# Side-chain changes in a minibinder against a predicted Zn peptidase

The target is a predicted Zn peptidase from Eubacteriales.

Target sequence: MDPSTVYRQVQALIRHWGTSDPVRLAADMGIRVYDCPDFRDLLGMYTYRWKHRIVLMNPNVSEDLYRMVLAHELGHDQLHRQLAGGEGLQEFQLFRMAGRTEYEANAFAAHLLIDDGELAELVREGYDAEAAASMLCVDVNLLLIKVQQMQKLGVPLKLPYAPDGAFFRNVRE

Starting binder sequence: SKELEKKLRKIFRARLKKAEENLYSPDALQLFIGIINFAAENKYKPPKEDAEKFFSLFLLVLEQ

Every structure and effect described here is a computed prediction, not a measurement.

## Helix 3 and the approach from helix 2

If Glu52→Asp and Leu59→Tyr are introduced into the binder's third helix, predicted binding improves. Glu52 sits near the target's like-charged Glu91, whereas the shorter Asp52 forms a salt bridge with target Arg49. Tyr59 retains the leucine's contacts with target Arg49 and Trp50, reaches His52 and Ile54, and hydrogen-bonds to Thr47. Either change could account for the gain, and both are carried forward.

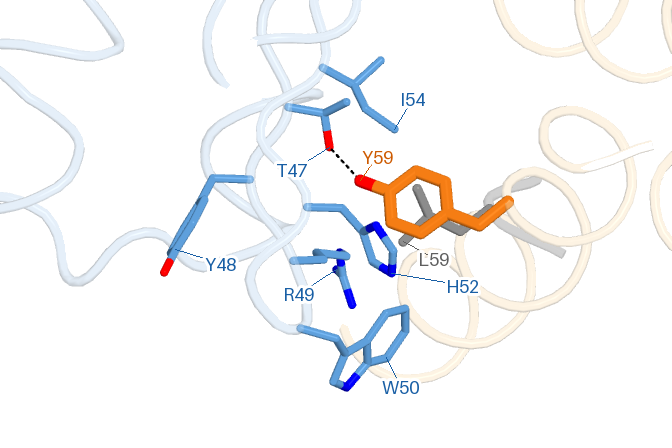
Leu59→Tyr, with the old side chain in gray, the new one in orange, and target residues including Thr47, Arg49 and Trp50 in blue. These views use one predicted model apiece and draw its polar contacts as dashes; some don't hold up in repeat predictions, and the text doesn't count them.

Once Leu62→His is introduced, the modelled interaction weakens sharply. Leu62, near the end of helix 3, rests against Tyr34 on a target strand, but the histidine design has no reliable placement. A polar ring is probably a poor substitute in this hydrophobic contact. Leucine stays.

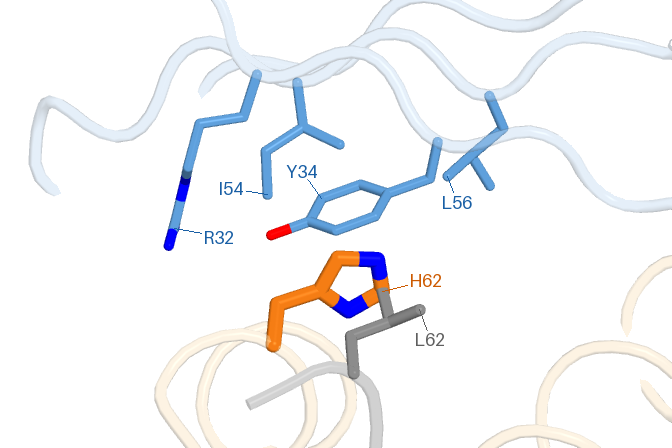
Leu62→His beside target Arg32, Tyr34, Ile54 and Leu56.

The predicted effect of Ala39→Ser with Lys45→Thr, judged against the best design so far, is a reduction in binding. The binder adopts a different pose. Position 39, on helix 2, still meets target Phe92, while loop position 45 exchanges packing against target Gln93 for a glancing contact with Gly88. The two effects cannot be separated, and neither change is kept.

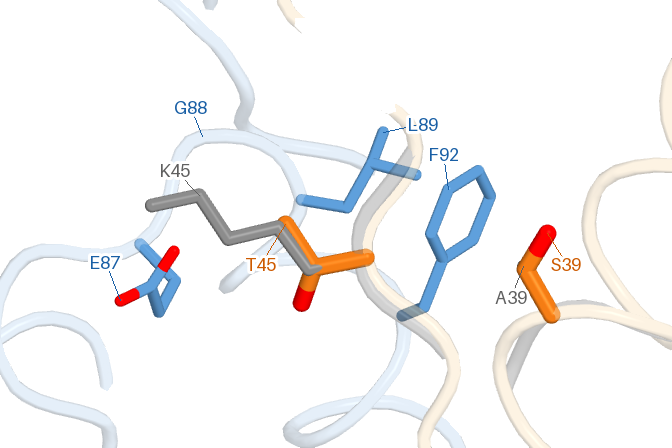
Lys45→Thr and Ala39→Ser near target Glu87, Gly88, Leu89 and Phe92, with the old binder laid onto the new pose.

Engagement of the target by the Glu63→Gln design is predicted to strengthen. The change removes a negative charge from the end of helix 3 while preserving side-chain length. Both residues only graze target Arg32 and His52, so the contacts do not explain the gain. Gln63 is carried forward.

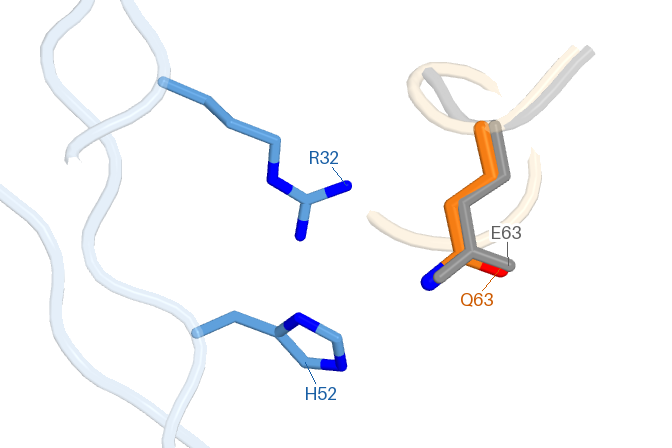
Glu63→Gln beside target Arg32 and His52.

According to the model, Phe58→Leu increases binding. The phenylalanine on helix 3 lies against target Leu56, which the smaller leucine hardly reaches. Meanwhile, binder Tyr59 gains a hydrogen bond to the backbone of target Arg49, suggesting that less bulk at 58 lets its neighbor settle against the strand. Leu58 is kept.

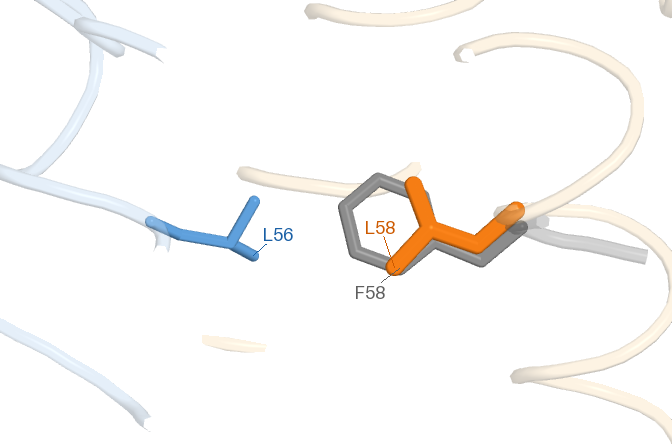
Phe58→Leu beside target Leu56.

## The packing faces of helices 2 and 3

With Ile33→Glu, binding is expected to fall far below that of the best design so far. Ile33, on helix 2, nestles against Cys36, Asp38 and Phe39 in a target loop, and the new design cannot be positioned with confidence. Glutamate probably sacrifices hydrophobic fit while bringing a negative charge close to Asp38. Isoleucine is retained.

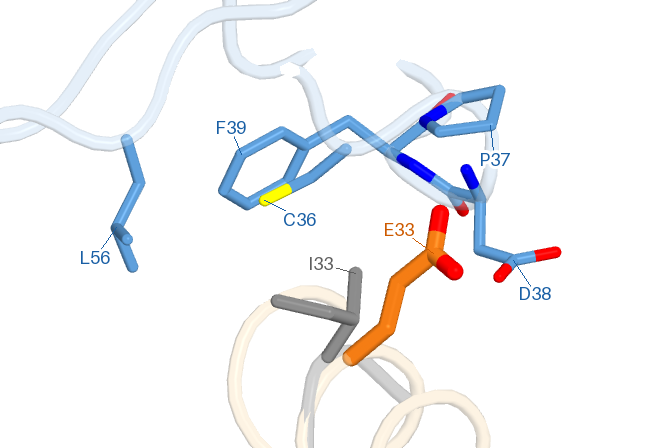
Ile33→Glu laid onto the earlier pose, near target Cys36, Asp38 and Phe39.

If Phe55→Glu is introduced, predicted binding weakens greatly. The ring on helix 3 contacts target Met45, Thr47, Arg49, Glu91 and Phe92. Glutamate makes a hydrogen bond to Thr47 and a salt bridge with Arg49, but loses Met45 and Glu91. The pose also shifts, and binder Ala39 leaves target Phe92. The new polar bonds apparently cannot replace broad aromatic packing, so Phe55 stays.

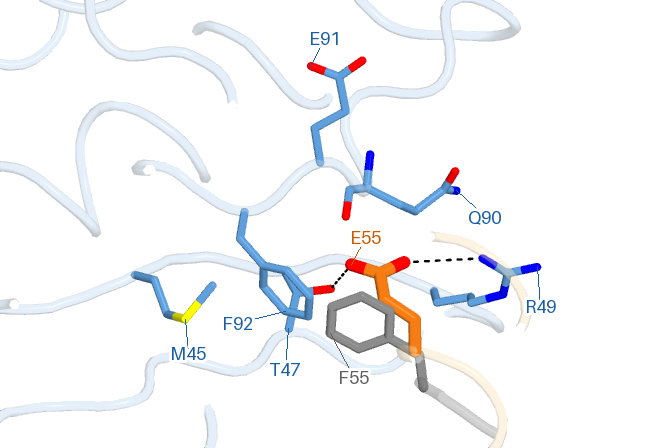
Phe55→Glu among target Met45, Thr47, Arg49, Glu91 and Phe92.

Once Asn37→Thr and Lys48→Ile are introduced, the computed interaction becomes much weaker, with no dependable pose. Asn37, on helix 2, hydrogen-bonds to the backbone of target Asp38 and Arg40, whereas Lys48, on helix 3, merely brushes target Glu87. Loss of the asparagine amide is the likelier cause, although this design does not isolate it. Both changes are dropped.

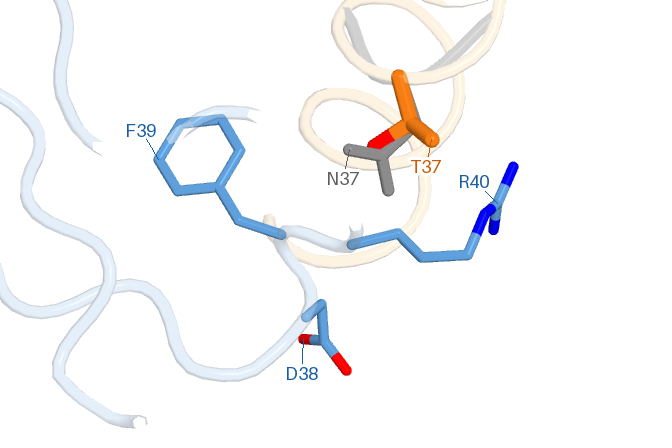
Asn37→Thr laid onto the earlier pose, beside target Asp38, Phe39 and Arg40.

The effect of Ile36→Val on predicted binding is a large reduction. Valine is only one carbon smaller and still contacts target Phe39 and Met45 from helix 2. However, the pose shifts: binder Pro46 and Phe55 gain contact with target Phe95, while binder Ala39 and Ser56 lose target Phe92 and Trp50, respectively. The extra carbon may help seat the whole binder, and Ile36 remains.

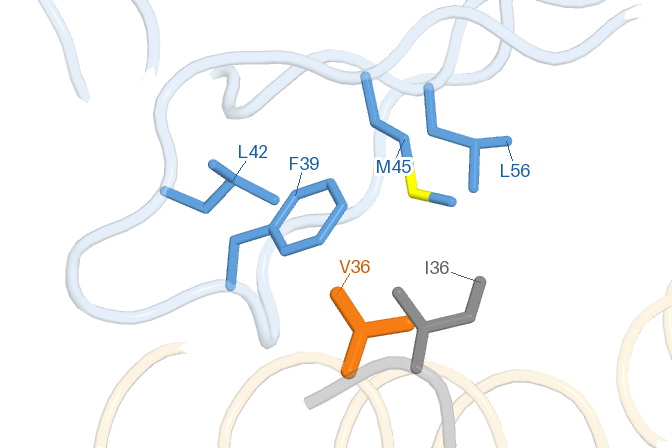
Ile36→Val beside target Phe39, Leu42, Met45 and Leu56.

Modelled engagement of the target by the Ile36→Phe design wanes steeply. Isoleucine's packing against target Phe39 and Met45 gives way to an uncertain placement. Since a smaller and a larger hydrophobic residue both fare badly, this site appears to select for shape. The change is discarded.

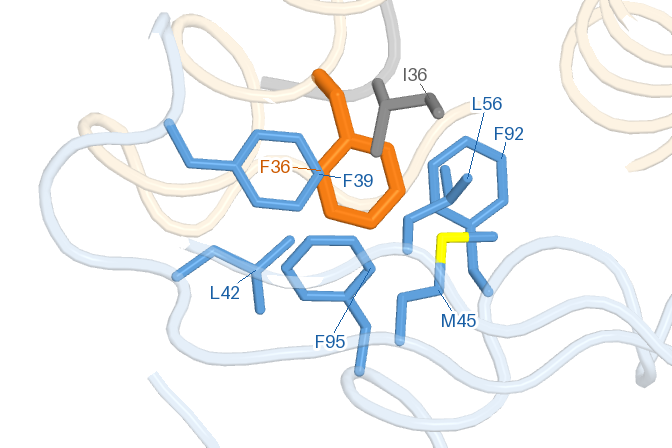
Ile36→Phe among target Phe39, Met45, Phe92 and Phe95.

According to the model, Ile33→Phe with Ile36→Tyr greatly decreases binding. The two isoleucines lie about a helical turn apart and share target Phe39. With rings at both positions, no convincing complex emerges, plausibly because they crowd the target loop. Both isoleucines stay.

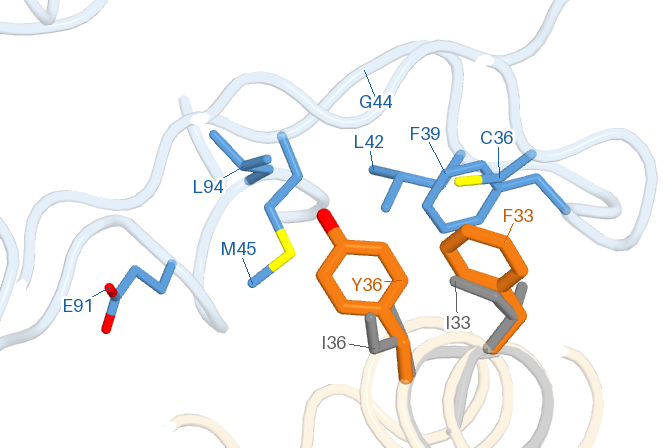
Ile33→Phe and Ile36→Tyr laid onto the earlier pose, near target Cys36, Phe39, Leu42 and Met45.

With Tyr59→Trp and Gln63→Asn, binding is expected to drop far below that of the best design so far. Tyr59 hydrogen-bonds to target Thr47 and to the backbone of Thr47 and Arg49, while binder Gln63 has only marginal contacts. The new design's pose is uncertain. Tryptophan, larger and lacking the hydroxyl, may not fit along the strand, though Asn63 could contribute. Neither change is kept.

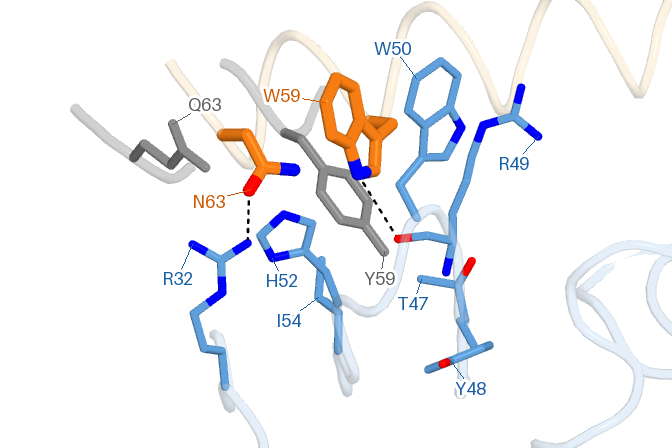
Tyr59→Trp and Gln63→Asn near target Arg32, Thr47, Arg49, Trp50 and His52.

If Ile36→Leu and Leu62→Met are introduced, predicted binding weakens severely, leaving no trustworthy pose. Ile36 fits against target Phe39 and Met45, and Leu62 against target Tyr34 and Ile54. Both replacements remain hydrophobic, but one moves a branch and the other removes one, so altered shape at either site may be responsible. Both are set aside.

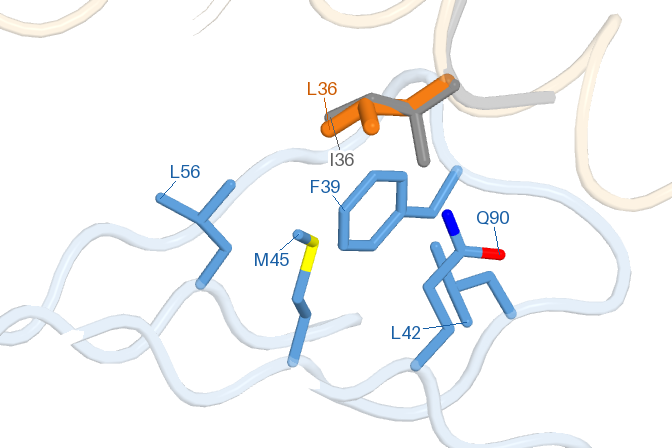
Ile36→Leu beside target Phe39, Leu42, Met45 and Leu56.

Once Ile33→Met is introduced, the modelled interaction is again far weaker. Isoleucine's contacts with target Cys36, Asp38 and Phe39 give way to an unresolved placement. Methionine is uncharged, so repulsion cannot explain every loss at this position. A need for isoleucine's compact, branched shape would fit all the replacements tried, and Ile33 stays.

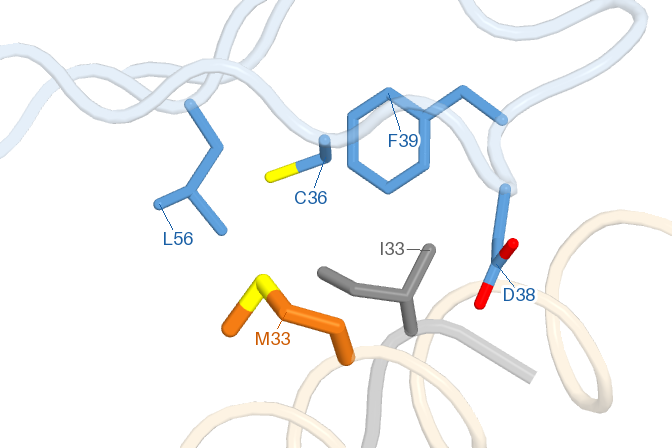
Ile33→Met beside target Cys36, Asp38, Phe39 and Leu56.

## Aromatic and polar contacts around target Arg49 and Arg40

The predicted effect of Phe55→Trp with Tyr59→Phe is a reduction in binding. Trp55 retains most of the phenylalanine's packing, reaches target Leu56 and hydrogen-bonds to Glu91. Phe59 touches the same residues as tyrosine but makes none of its hydrogen bonds, and binder Leu62 loses a backbone hydrogen bond to target Tyr34. These losses may outweigh anything tryptophan adds. The pair is not retained.

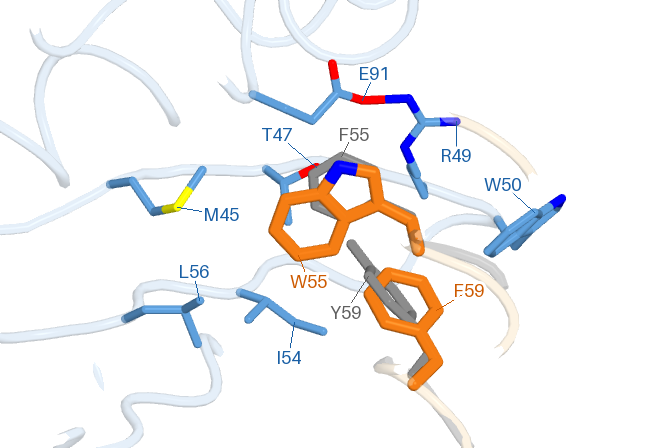
Phe55→Trp and Tyr59→Phe among target Met45, Thr47, Arg49, Trp50 and Glu91.

Engagement by the design carrying Phe55→Thr and Tyr59→Thr is predicted to fall sharply. Both threonines still touch target Arg49, but the rings' contacts with Met45, Thr47 and Ile54 disappear, as does the salt bridge from binder Asp52. New hydrogen bonds, from Thr55 to the backbone of target Gly85 and from binder Ser56 to target Arg49, seem insufficient compensation. Both rings remain.

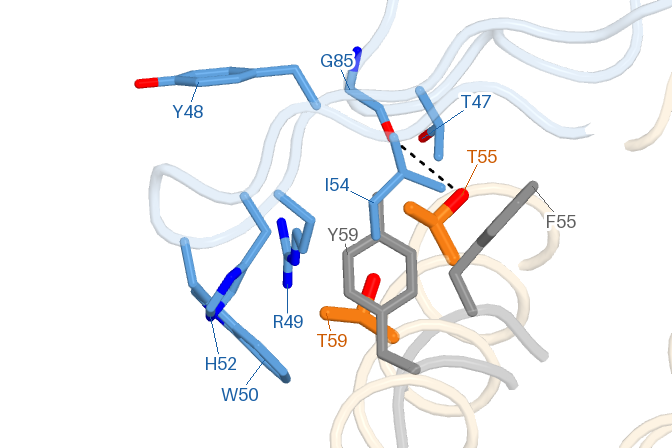
Phe55→Thr and Tyr59→Thr near target Thr47, Arg49, Trp50 and Gly85.

According to the model, Phe12→Lys with Ala51→Ser increases binding. On helix 1, Phe12 rests against target Phe92, whereas lysine makes no steady target contact. On helix 3, Ala51 only skims the target, but serine hydrogen-bonds to Arg49, Glu87 and the backbone of Gly86. Binder Pro46 and Phe55 also gain contact with Glu87, although Tyr59 loses its bond to the Arg49 backbone. A small hydroxyl linking a target strand and loop is a plausible source of the gain, but Lys12 may contribute. Both changes are carried forward.

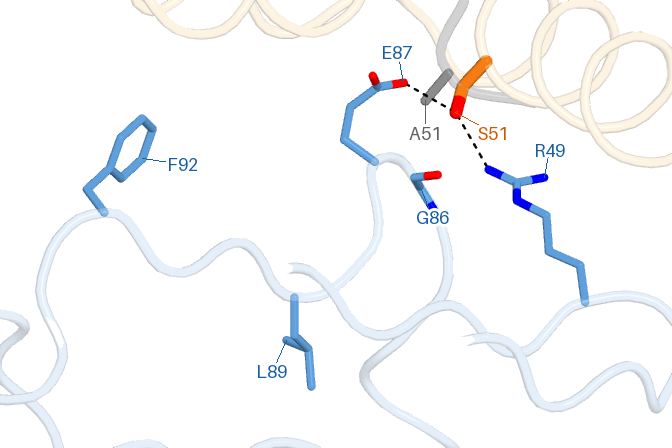
Ala51→Ser among target Arg49, Gly86, Glu87, Leu89 and Phe92.

With Asn37→Asp and Tyr59→Phe, binding is expected to decrease greatly relative to the best design so far, and the pose becomes uncertain. Asn37 bonds to the backbone of target Asp38 and Arg40. Aspartate has a similar shape, but lacks the amide donor and adds a charge near Asp38. Phenylalanine, in turn, cannot make tyrosine's hydrogen bond to target Thr47. Either loss could matter, and neither change is kept.

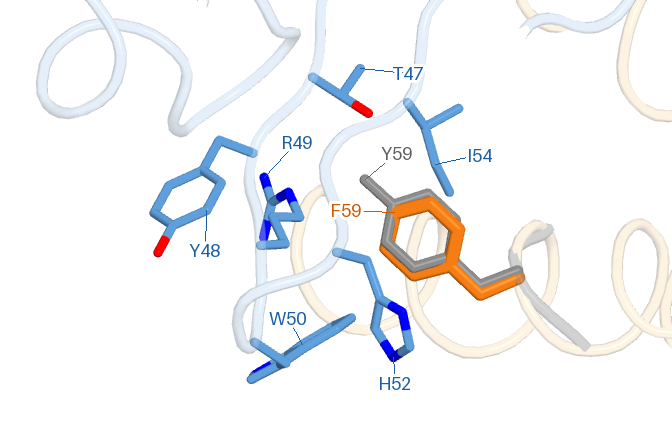
Tyr59→Phe laid onto the earlier pose, beside target Thr47, Arg49, Trp50, His52 and Ile54.

If Glu41→Gln and Tyr59→Ala are introduced, predicted binding weakens drastically, with no reliable placement. Glu41, on helix 2, forms a salt bridge with target Arg40 but lies near target Asp41, so neutralizing it should remove both an attraction and a repulsion. Alanine removes the entire ring at 59, probably the greater cost, though the two are not separated. Both changes are dropped.

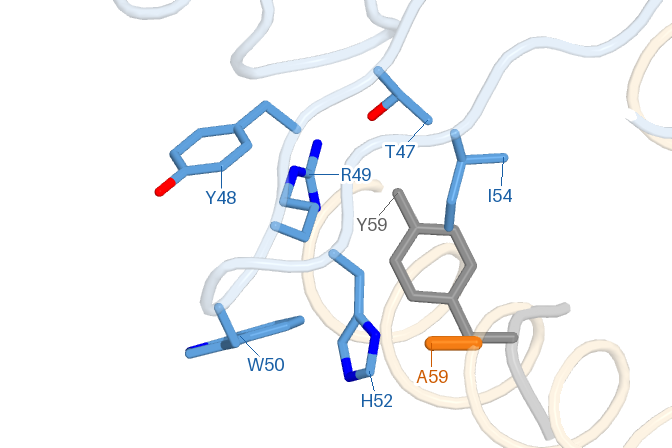
Tyr59→Ala beside target Thr47, Arg49, Trp50, His52 and Ile54.

## The interface as a whole

The best design overall carries Phe12→Lys, Ala51→Ser, Glu52→Asp, Phe58→Leu, Leu59→Tyr and Glu63→Gln. It is predicted to bind far better than the starting design, with a confidently modelled interface.

Final binder sequence: SKELEKKLRKIKRARLKKAEENLYSPDALQLFIGIINFAAENKYKPPKEDSDKFFSLLYLVLQQ

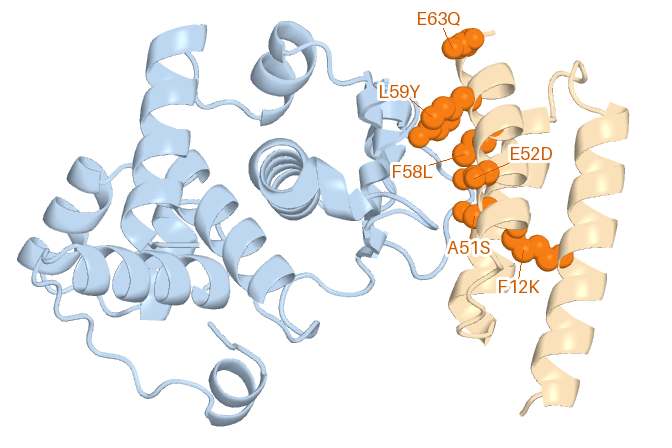
The final complex, with the target in pale blue, the binder in pale orange and side chains that differ from the start as orange spheres.

On helix 2, the predictions favor isoleucine at binder positions 33 and 36, fitted around target Phe39. They also favor an amide at 37 to bond with the target loop's backbone, although Asn37 is only replaced alongside other changes.

On helix 3, they favor Phe55 against target Met45 and Thr47, and Leu62 against target Tyr34. Between them, Tyr59 combines ring packing with a hydrogen bond to Thr47. Short polar residues, Ser51 and Asp52, suit the surroundings of target Arg49. The support for positions 51, 52 and 59 comes from paired changes, while single changes favor leucine over phenylalanine at 58 and glutamine over glutamate at 63.

The predictions disfavor charged or polar residues at 33, 55 and 62, and designs that give up tyrosine at 59. They also disfavor reshaping either isoleucine, even through a change as conservative as methionine at 33 or valine at 36.